Reading antibody edits against a plant SWIRM domain

The target was the SWIRM domain of lysine-specific histone demethylase 1 homolog 2 from Arabidopsis thaliana: EKETETEALIALSVGFPIDELLEEEIRAGVVRELGGKEQNDYIVVRNHIVARWRGNVGIWLLKDQIRETVSSDFEHLISAAYDFLLFNGYINFGVSPLFAPY

The starting antibody Fv, numbered sequentially along each chain, was: VH: QVQLVQSGAEVKKPGSSVKVSCKASGYNFTSLDSNWVRQAPGQGLEYLGIIYPVSGDTNYNEKFKGRVTITADKSTSTAYMELSSLRSEDTAVYYCARRVTYEDNYGYFKEVWGQGTMVTVSS VL: DVVMTQSPLSLPVTLGQPASISCRSSQSIETALGVYFLYWFQQRPGQSPRRLIYQASRRASGVPDRFSGSGSGTDFTLKISRVEAEDVGVYYCMQKYDDDRTFGQGTKLEIK

A model of the two together, with the target as the first chain:
């Protein structure tokens, strides 16, 4: 019933811990301070983005699509998570930006 | 499997400091952080703080700020917790706990606890 | 500081019967998208603590399915559907909402 529980399981299936950062995320500085609320919020947003892409592979996932479902209060976390996932090939793998939704 | 082995029991006088070590040993694992928790005799659990060895970042419970220092040595997979200005109420078992993932199941973290270190503060 | 208050503090249970432990936070501990970083730990006599539940409702690896967690907002519950002798011990909730992580005071579960 809770979408976030399903999303966490989807993220786990591709190697992201449900409630933790990966070492690679720590090294990348995805959050400004470790161990606090920002880290917790980042993890939830990160899992959401991974799940969104896994639910519609073959179509380029836009950062703006995440902004439609995640509060603008978390804009810096949307950017941090999306950019980390894109740069490291966890989302949009094998898809051209030309195949973005319209 | 990963084991956390803590240093031995200590008896300390008020006003002194104690430093407890926690060494992780095991095969093909990665450890994300080291947490420290204490438990006074007959009492509940109390969180002290955390270190992330990759960045060196720490986060301390407000009650212990100014008295607790948590450090890590990545080369030996050992974390340390130092508590200064000891008082009798600091008598407790001190635990370390870590979240670890293994190469053959990467991304699936398990929480592992050390055996505890008894610290007794008495005159 | 977020204060976590458990009830009951002592819980005698007949073997095979259900048990329920409540944990209440002094403020909402909701994070993004309605997720709660609320944890349950078990400490058997003479042993180190063991994590049972993370994120309010998820069982940690190796935890029997007779353990379940639920709750939202400020109210959280740990349930054991059928208590076994090995379940004797003290149960703690803990919030990891922000950097001042805190435990409840503990619930001692005993067999009547």
């Amino acid at each position: 019933e809770k979408e976030t529980e399903t999303e966490a399981l989807i993220a786990l299936s591709v190697g992201f811990p449900i409630d933790e950062l990966l070492e690679e995320e720590i090294r990348a500085g995805v959050v400004r301070e470790l161990g606090g609320k920002e880290q917790n919020d980042y993890i939830v947003v990160r899992n959401h983005i991974v799940a969104r892409w896994r639910g519609n592979v073959g179509i380029w996932l836009l950062k703006d699509q995440i902004r439609e479902t995640v509060s603008s209060d978390f804009e810096h976390l949307i950017s941090a998570a999306y950019d980390f996932l894109l740069f490291n090939g966890y989302i949009n793998f094998g898809v051209s930006p030309l195949f973005a939704p319209y | 499997q990963v084991q956390l082995v803590q240093s031995g029991a200590e008896v300390k006088k008020p006003g002194s400091s104690v430093k407890v070590s926690c060494k992780a040993s095991g095969y093909n694992f990665t450890s994300l952080d080291s947490n420290w928790v204490r438990q006074a005799p007959g009492q509940g659990l109390e969180y002290l703080g955390i270190i992330y060895p990759v960045s060196g970042d720490t986060n301390y419970n407000e009650k212990f700020k100014g008295r607790v220092t948590i450090t890590a040595d990545k080369s030996t997979s050992t974390a340390y917790m130092e508590l200064s200005s000891l008082r009798s109420e600091d008598t407790a078992v001190y635990y370390c706990a870590r979240r670890v993932t293994y190469e053959d199941n990467y991304g699936y973290f398990k929480e592992v606890w050390g055996q505890g270190t008894m610290v007794t503060v008495s005159s | 500081d977020v204060v976590m208050t458990q009830s009951p503090l002592s819980l005698p249970v007949t073997l095979g019967q259900p048990a329920s432990i409540s944990c209440r936070s002094s403020q909402s501990i909701e994070t993004a998208l309605g997720v709660y970083f609320l944890y349950w730990f078990q400490q058997r006599p003479g042993q180190s603590p063991r994590r049972l539940i993370y994120q309010a409702s998820r069982r940690a690896s190796g935890v029997p399915d007779r353990f379940s967690g639920s709750g939202s907002g400020t109210d959280f519950t740990l349930k054991i559907s059928r208590v076994e002798a090995e379940d004797v011990g003290v149960y703690y909730c803990m919030q990891k909402y922000d950097d001042d992580r805190t435990f409840g005071q503990g619930t001692k579960l005993e067999i009547k």

Every structure and outcome here was predicted, with no affinity measurement behind it.

Mutant 1 combined heavy-chain Y52A with light-chain F37A+R101N and ranked lower than the start. Heavy-chain Tyr52 had hydrogen-bonded to target Gln39, light-chain Phe37 had rested against target Asp19, Asn40 and Val44, and light-chain Arg101 had bonded to the backbone of target Gly35. The shorter replacements lost both bonds and nearly all the phenylalanine's packing. Any of these losses could have mattered, and the start remained the running best.

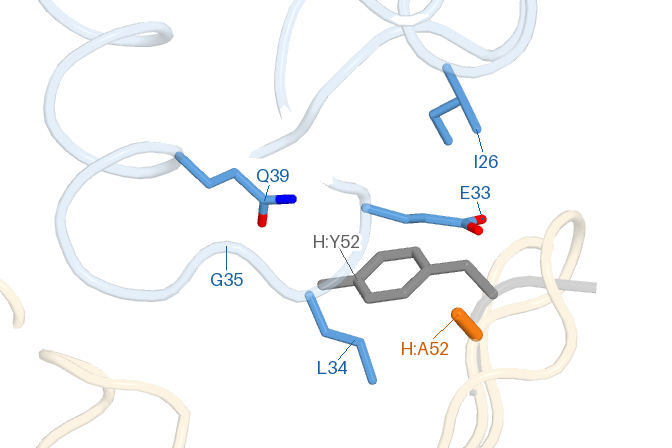
Heavy-chain Y52A is shown with the old side chain in gray, the new one in orange, and target Ile26, Glu33, Leu34, Gly35 and Gln39 in blue. Dashes in these pictures mark polar contacts in a single prediction; the discussion ignores those that don't recur across predictions.

With heavy-chain T30R and light-chain A32L+A56V in mutant 2, the modelled interface improved. Heavy-chain Arg30 formed a salt bridge with target Glu23, which threonine had only grazed, but also approached the positive target Arg27. Light-chain Leu32 kept alanine's packing against target Asp41 and Phe74, lost its backbone hydrogen bond, and reached Val45 in place of Val44. A larger aliphatic group plausibly suited this mostly nonpolar patch, while light-chain position 56 made no lasting contact either way. All three edits were carried forward.

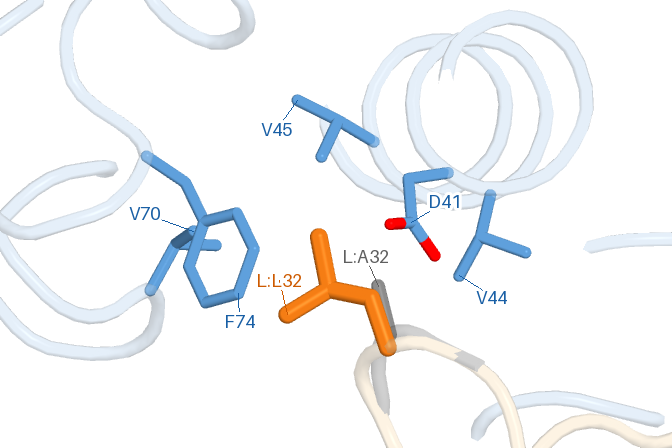
Light-chain A32L is shown with target Asp41, Val44, Val45, Val70 and Phe74.

Mutant 3, heavy-chain S55D+T101R with light-chain R58I, scored above the running best. Light-chain Arg58 had touched target Leu9, whereas isoleucine also reached Glu5 and Ile18, perhaps fitting the hydrophobic side chains there more closely. Heavy-chain Asp55 settled against target Ile26, which serine had skimmed, and heavy-chain Arg101 just reached target Leu22 and Glu24. The edits were kept together, although heavy-chain Arg99 lost its salt bridge to target Glu20.

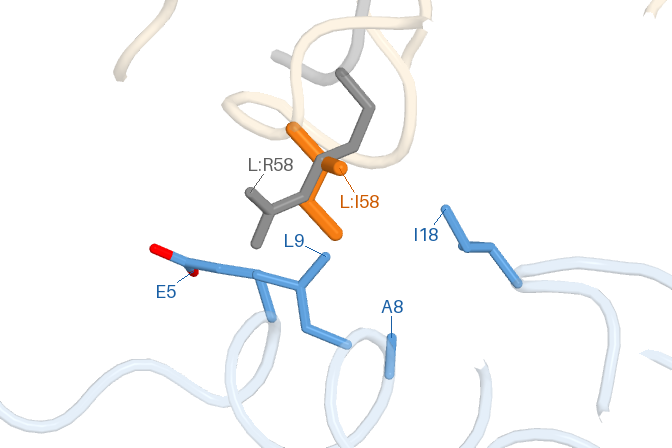
Light-chain R58I appears beside target Glu5, Ala8, Leu9 and Ile18.

Mutant 4, light-chain L33S+Q55E+Y97T, ranked far lower and was dropped. In the running best, light-chain Leu33 lay against target Val44 and His48, light-chain Gln55 bonded to the backbone of target Ile18, and the backbone of light-chain Tyr97 bonded to target Asn40. The mutant could not be placed reliably, so its contacts were uninformative. Lost hydrophobic packing and a new negative charge near target Asp19 were both possible causes.

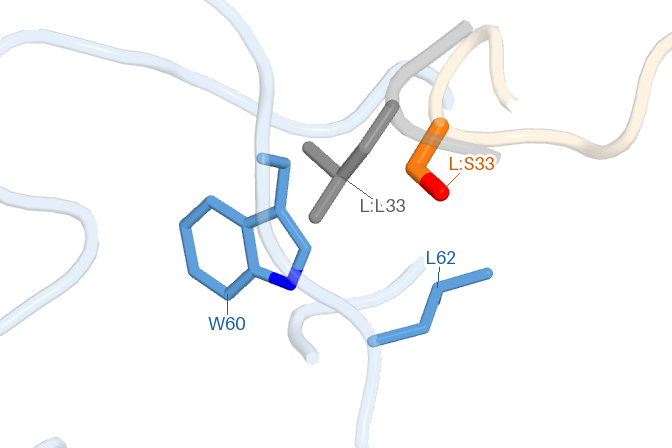
Light-chain L33S is shown with target Trp60 and Leu62, with the old binder superimposed on the new pose.

Heavy-chain R99V+R101T and light-chain L32I left mutant 5 about level with the running best. Heavy-chain Val99 could not keep arginine's salt bridge to target Asp19, and heavy-chain Thr101 gave up marginal contacts. Light-chain Ile32 held leucine's patch and added target Val70. The bridge was apparently dispensable or compensated for, and the edits were not adopted.

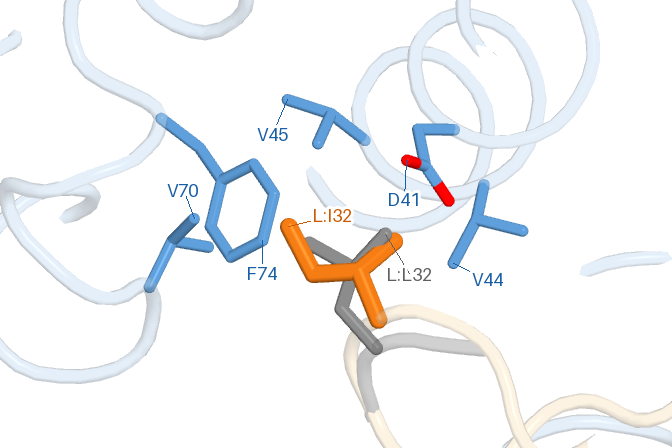
Light-chain L32I is drawn with target Asp41, Val44, Val45, Val70 and Phe74.

Mutant 6 carried heavy-chain D33Y+R101T and light-chain L32I, and its rank hardly moved. Heavy-chain Asp33 had sat near the equally negative target Glu20, and tyrosine replaced that pairing with packing. Light-chain Ile32 added a backbone bond to target Asp41, but heavy-chain Asn59 lost its bond to the backbone of target Leu34. Gains and losses may have cancelled, and the running best stood.

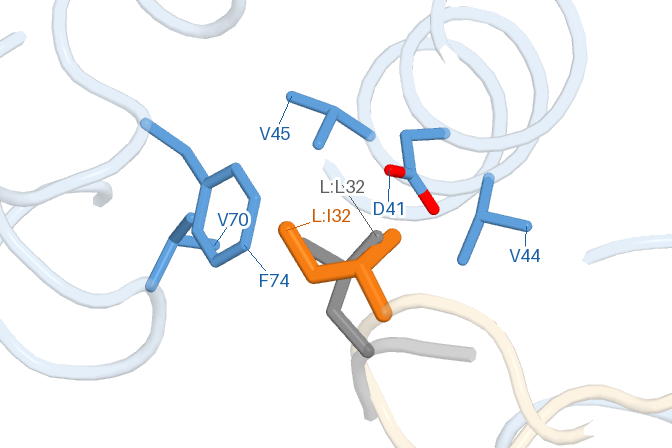
Target Asp41, Val44, Val45, Val70 and Phe74 accompany light-chain L32I.

In mutant 7, heavy-chain D33Y+R99V with light-chain L32I was predicted to make little difference. Heavy-chain Tyr33 hydrogen-bonded to target Glu20, heavy-chain Val99 lost the bridge to target Asp19, and light-chain Ile32 covered the same residues as leucine. Relieving a repulsion while removing an attraction may have been an even trade, and nothing was carried forward.

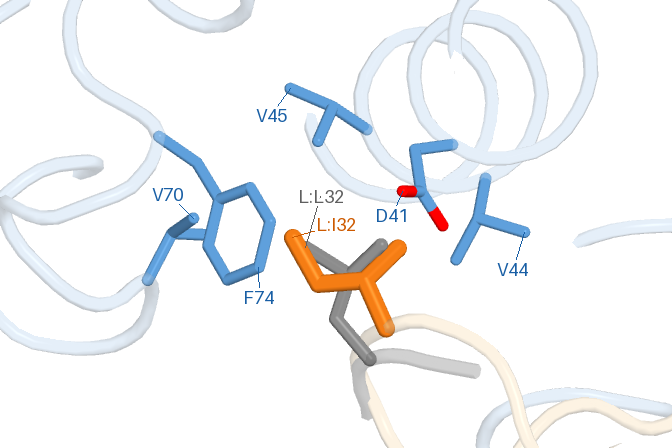
Light-chain L32I appears among target Asp41, Val44, Val45, Val70 and Phe74.

With heavy-chain V54Q+F109Y and light-chain I58T in mutant 8, the modelled interface deteriorated. Heavy-chain Gln54 kept target Glu23 but lost valine's contacts with Ile26 and Arg27. Heavy-chain Phe109 had covered target Leu12, Gly15, Phe16 and Pro17, while tyrosine held only Pro17. Light-chain Thr58 retained target Ile18 but lost Glu5 and Leu9. Each edit made a nonpolar side chain more polar, and the combined loss of packing probably explained the result. The set was discarded.

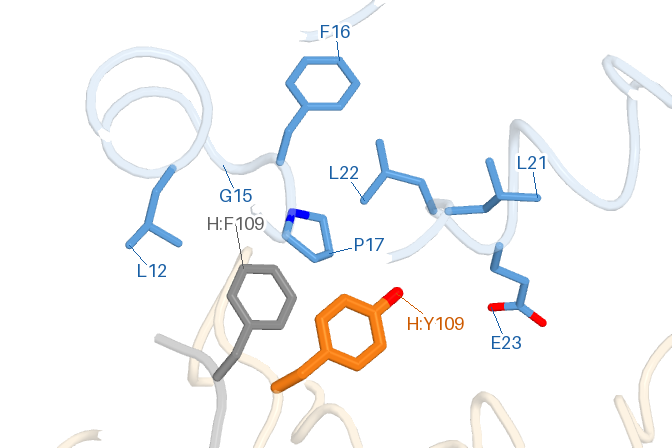
Heavy-chain F109Y is shown with target Leu12, Gly15, Phe16, Pro17, Leu21, Leu22 and Glu23.

Mutant 9 paired heavy-chain R30K with light-chain L32I and was expected to hurt, though with some doubt. Lysine, like arginine, bridged to target Glu23 and lay near Arg27, while isoleucine preserved leucine's packing. These contacts did not explain a decline, although elsewhere light-chain Lys96 lost a salt bridge to target Asp19. Neither edit was kept.

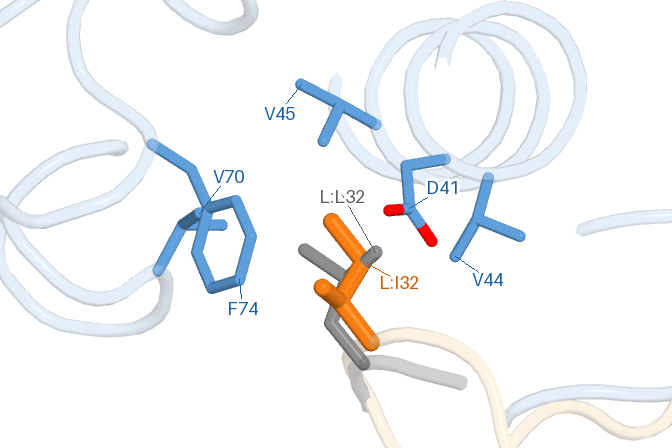
Light-chain L32I is seen against target Asp41, Val44, Val45, Val70 and Phe74.

Mutant 10, heavy-chain D33H+I50R, scored slightly above the running best and replaced it. Heavy-chain His33 packed against and hydrogen-bonded to target Glu20, where aspartate had presented a like charge. Heavy-chain Ile50 had scarcely reached the target, but the longer arginine bonded to the backbone of target Leu34 as heavy-chain Asn59 let go of it. Since the mutants containing heavy-chain D33Y had stayed level, removing the acid might not have been enough by itself.

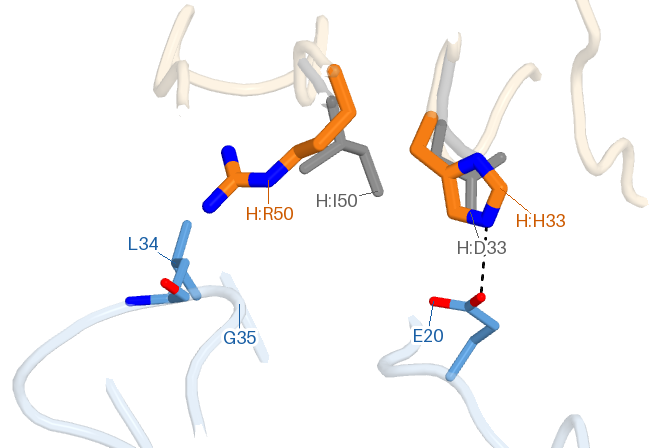
Heavy-chain D33H+I50R is shown with target Glu20, Leu34 and Gly35.

Heavy-chain L32S+Y106G+F109Y gave mutant 11 much the same rank as the running best. Serine, like leucine, made only glancing contact. Glycine lost tyrosine's packing and its bond to the backbone of target Val14, and heavy-chain Tyr109 kept only target Pro17. Meanwhile, heavy-chain Tyr108 gained bonds to the backbone of target Leu12 and Ser13, suggesting that the antibody loop could compensate. The edits were left behind.

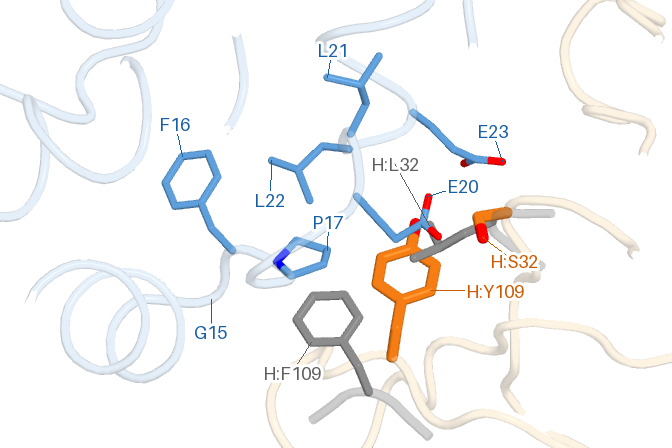
Heavy-chain L32S+F109Y appears with target Gly15, Phe16, Pro17, Glu20, Leu21, Leu22 and Glu23.

Mutant 12 introduced heavy-chain R30T+D57K+F109Y and roughly tied with the running best, which stayed. Threonine lost the salt bridge to target Glu23. Lysine lay against target Leu34 just as aspartate had, suggesting that charge mattered little there. This time heavy-chain Tyr109 preserved most of phenylalanine's packing and bonded to the backbone of target Gly15.

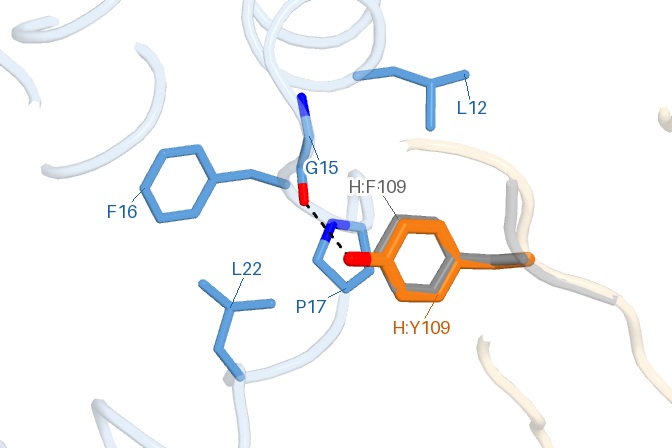
Heavy-chain F109Y is drawn beside target Leu12, Gly15, Phe16, Pro17 and Leu22.

For mutant 13, heavy-chain R30Y+D57I+F109M, the prediction was essentially unchanged. The bridge to target Glu23 disappeared, isoleucine maintained contact with target Leu34, and methionine held only target Pro17. New packing of heavy-chain Leu32 against target Glu20, Leu21 and Leu22 may have offset the losses. These edits were not retained.

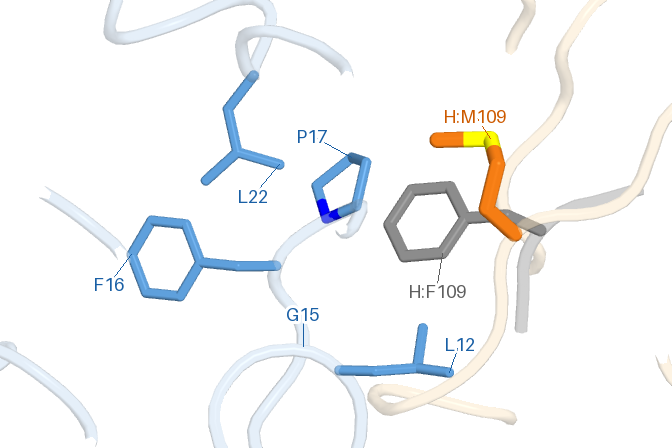
Heavy-chain F109M is shown with target Leu12, Gly15, Phe16, Pro17 and Leu22.

Mutant 14 joined heavy-chain D55I+R101T to light-chain L32I and was expected neither to help nor to hurt. Heavy-chain Ile55 packed against target Ile26 and Leu34, which aspartate only brushed in the running best. Heavy-chain Thr101 lost arginine's contact with target Leu22 and its salt bridge to Glu24, while light-chain Ile32 stayed beside target Asp41 and Phe74. Added hydrophobic contact perhaps balanced lost charge pairing, and the running best held.

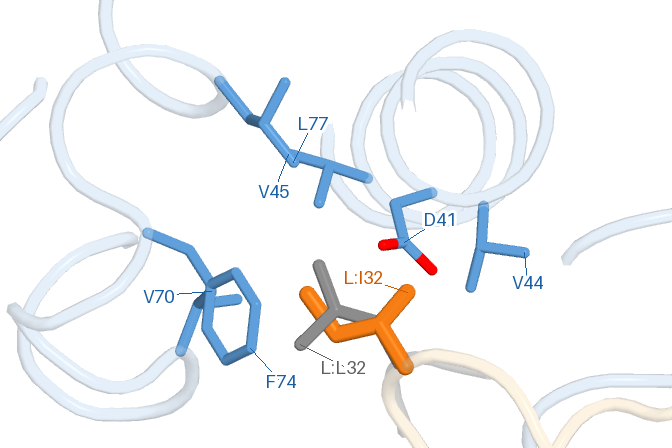
Light-chain L32I appears with target Asp41, Val44, Val45, Val70, Phe74 and Leu77.

Mutant 15, heavy-chain L32S+F109Y with light-chain D99N, ranked alongside the running best and was not adopted. Heavy-chain Ser32 remained peripheral, and heavy-chain Tyr109 touched only target Pro17. Light-chain Asn99 stayed against target Gly35 but lost the bond between their backbones. New contacts from heavy-chain Gly107 and Tyr108 to target Leu12 may have made up the difference.

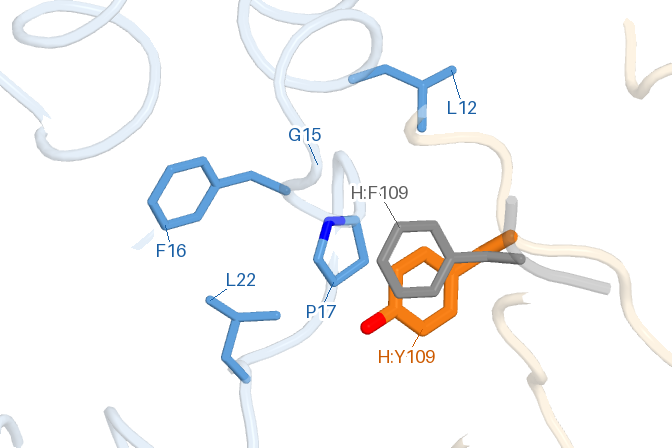
Heavy-chain F109Y is seen with target Leu12, Gly15, Phe16, Pro17 and Leu22.

The overall best was mutant 10, which ranked far higher than the start. It carried heavy-chain T30R+D33H+I50R+S55D+T101R and light-chain A32L+A56V+R58I, giving this sequence: VH: QVQLVQSGAEVKKPGSSVKVSCKASGYNFRSLHSNWVRQAPGQGLEYLGRIYPVDGDTNYNEKFKGRVTITADKSTSTAYMELSSLRSEDTAVYYCARRVRYEDNYGYFKEVWGQGTMVTVSS VL: DVVMTQSPLSLPVTLGQPASISCRSSQSIETLLGVYFLYWFQQRPGQSPRRLIYQVSIRASGVPDRFSGSGSGTDFTLKISRVEAEDVGVYYCMQKYDDDRTFGQGTKLEIK

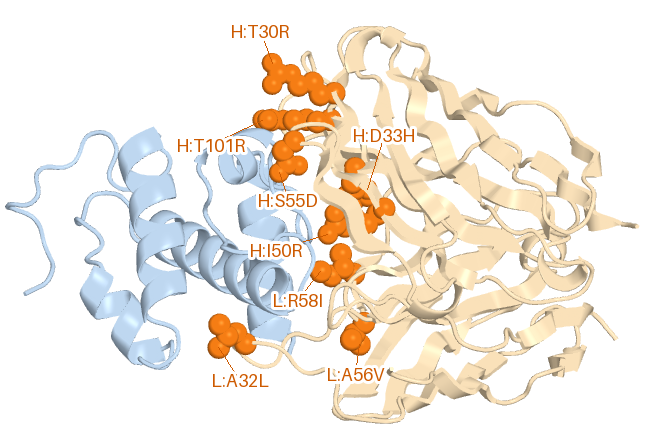
The final complex is shown with the target in pale blue, the binder in pale orange, and side chains that differ from the start as orange spheres.

The predictions favored hydrogen-bond donors and positive charges around target Asp19 and Glu20, supplied by heavy-chain His33 and Arg99 and light-chain Tyr39 and Lys96. Around that acidic center they favored nonpolar packing: leucine or isoleucine at light-chain position 32 against target Phe74, light-chain Leu33 and Phe37 against target Val44, light-chain Ile58 against target Ile18, and heavy-chain Tyr52 and Val54 against target Ile26. Heavy-chain Arg50 provided a donor for the backbone of target Leu34.

Heavy-chain positions 30, 57, 99, 101 and 109 accepted substitutions in several combinations, so not every salt bridge or aromatic contact appeared essential. The predictions disfavored sets that stripped the rings from heavy-chain Tyr52 and light-chain Phe37, put polar residues at heavy-chain position 54 and light-chain position 58, or shrank light-chain Leu33 while adding an acid near target Asp19. Because every mutant combined edits, these preferences were firmer for the sets than for any single side chain.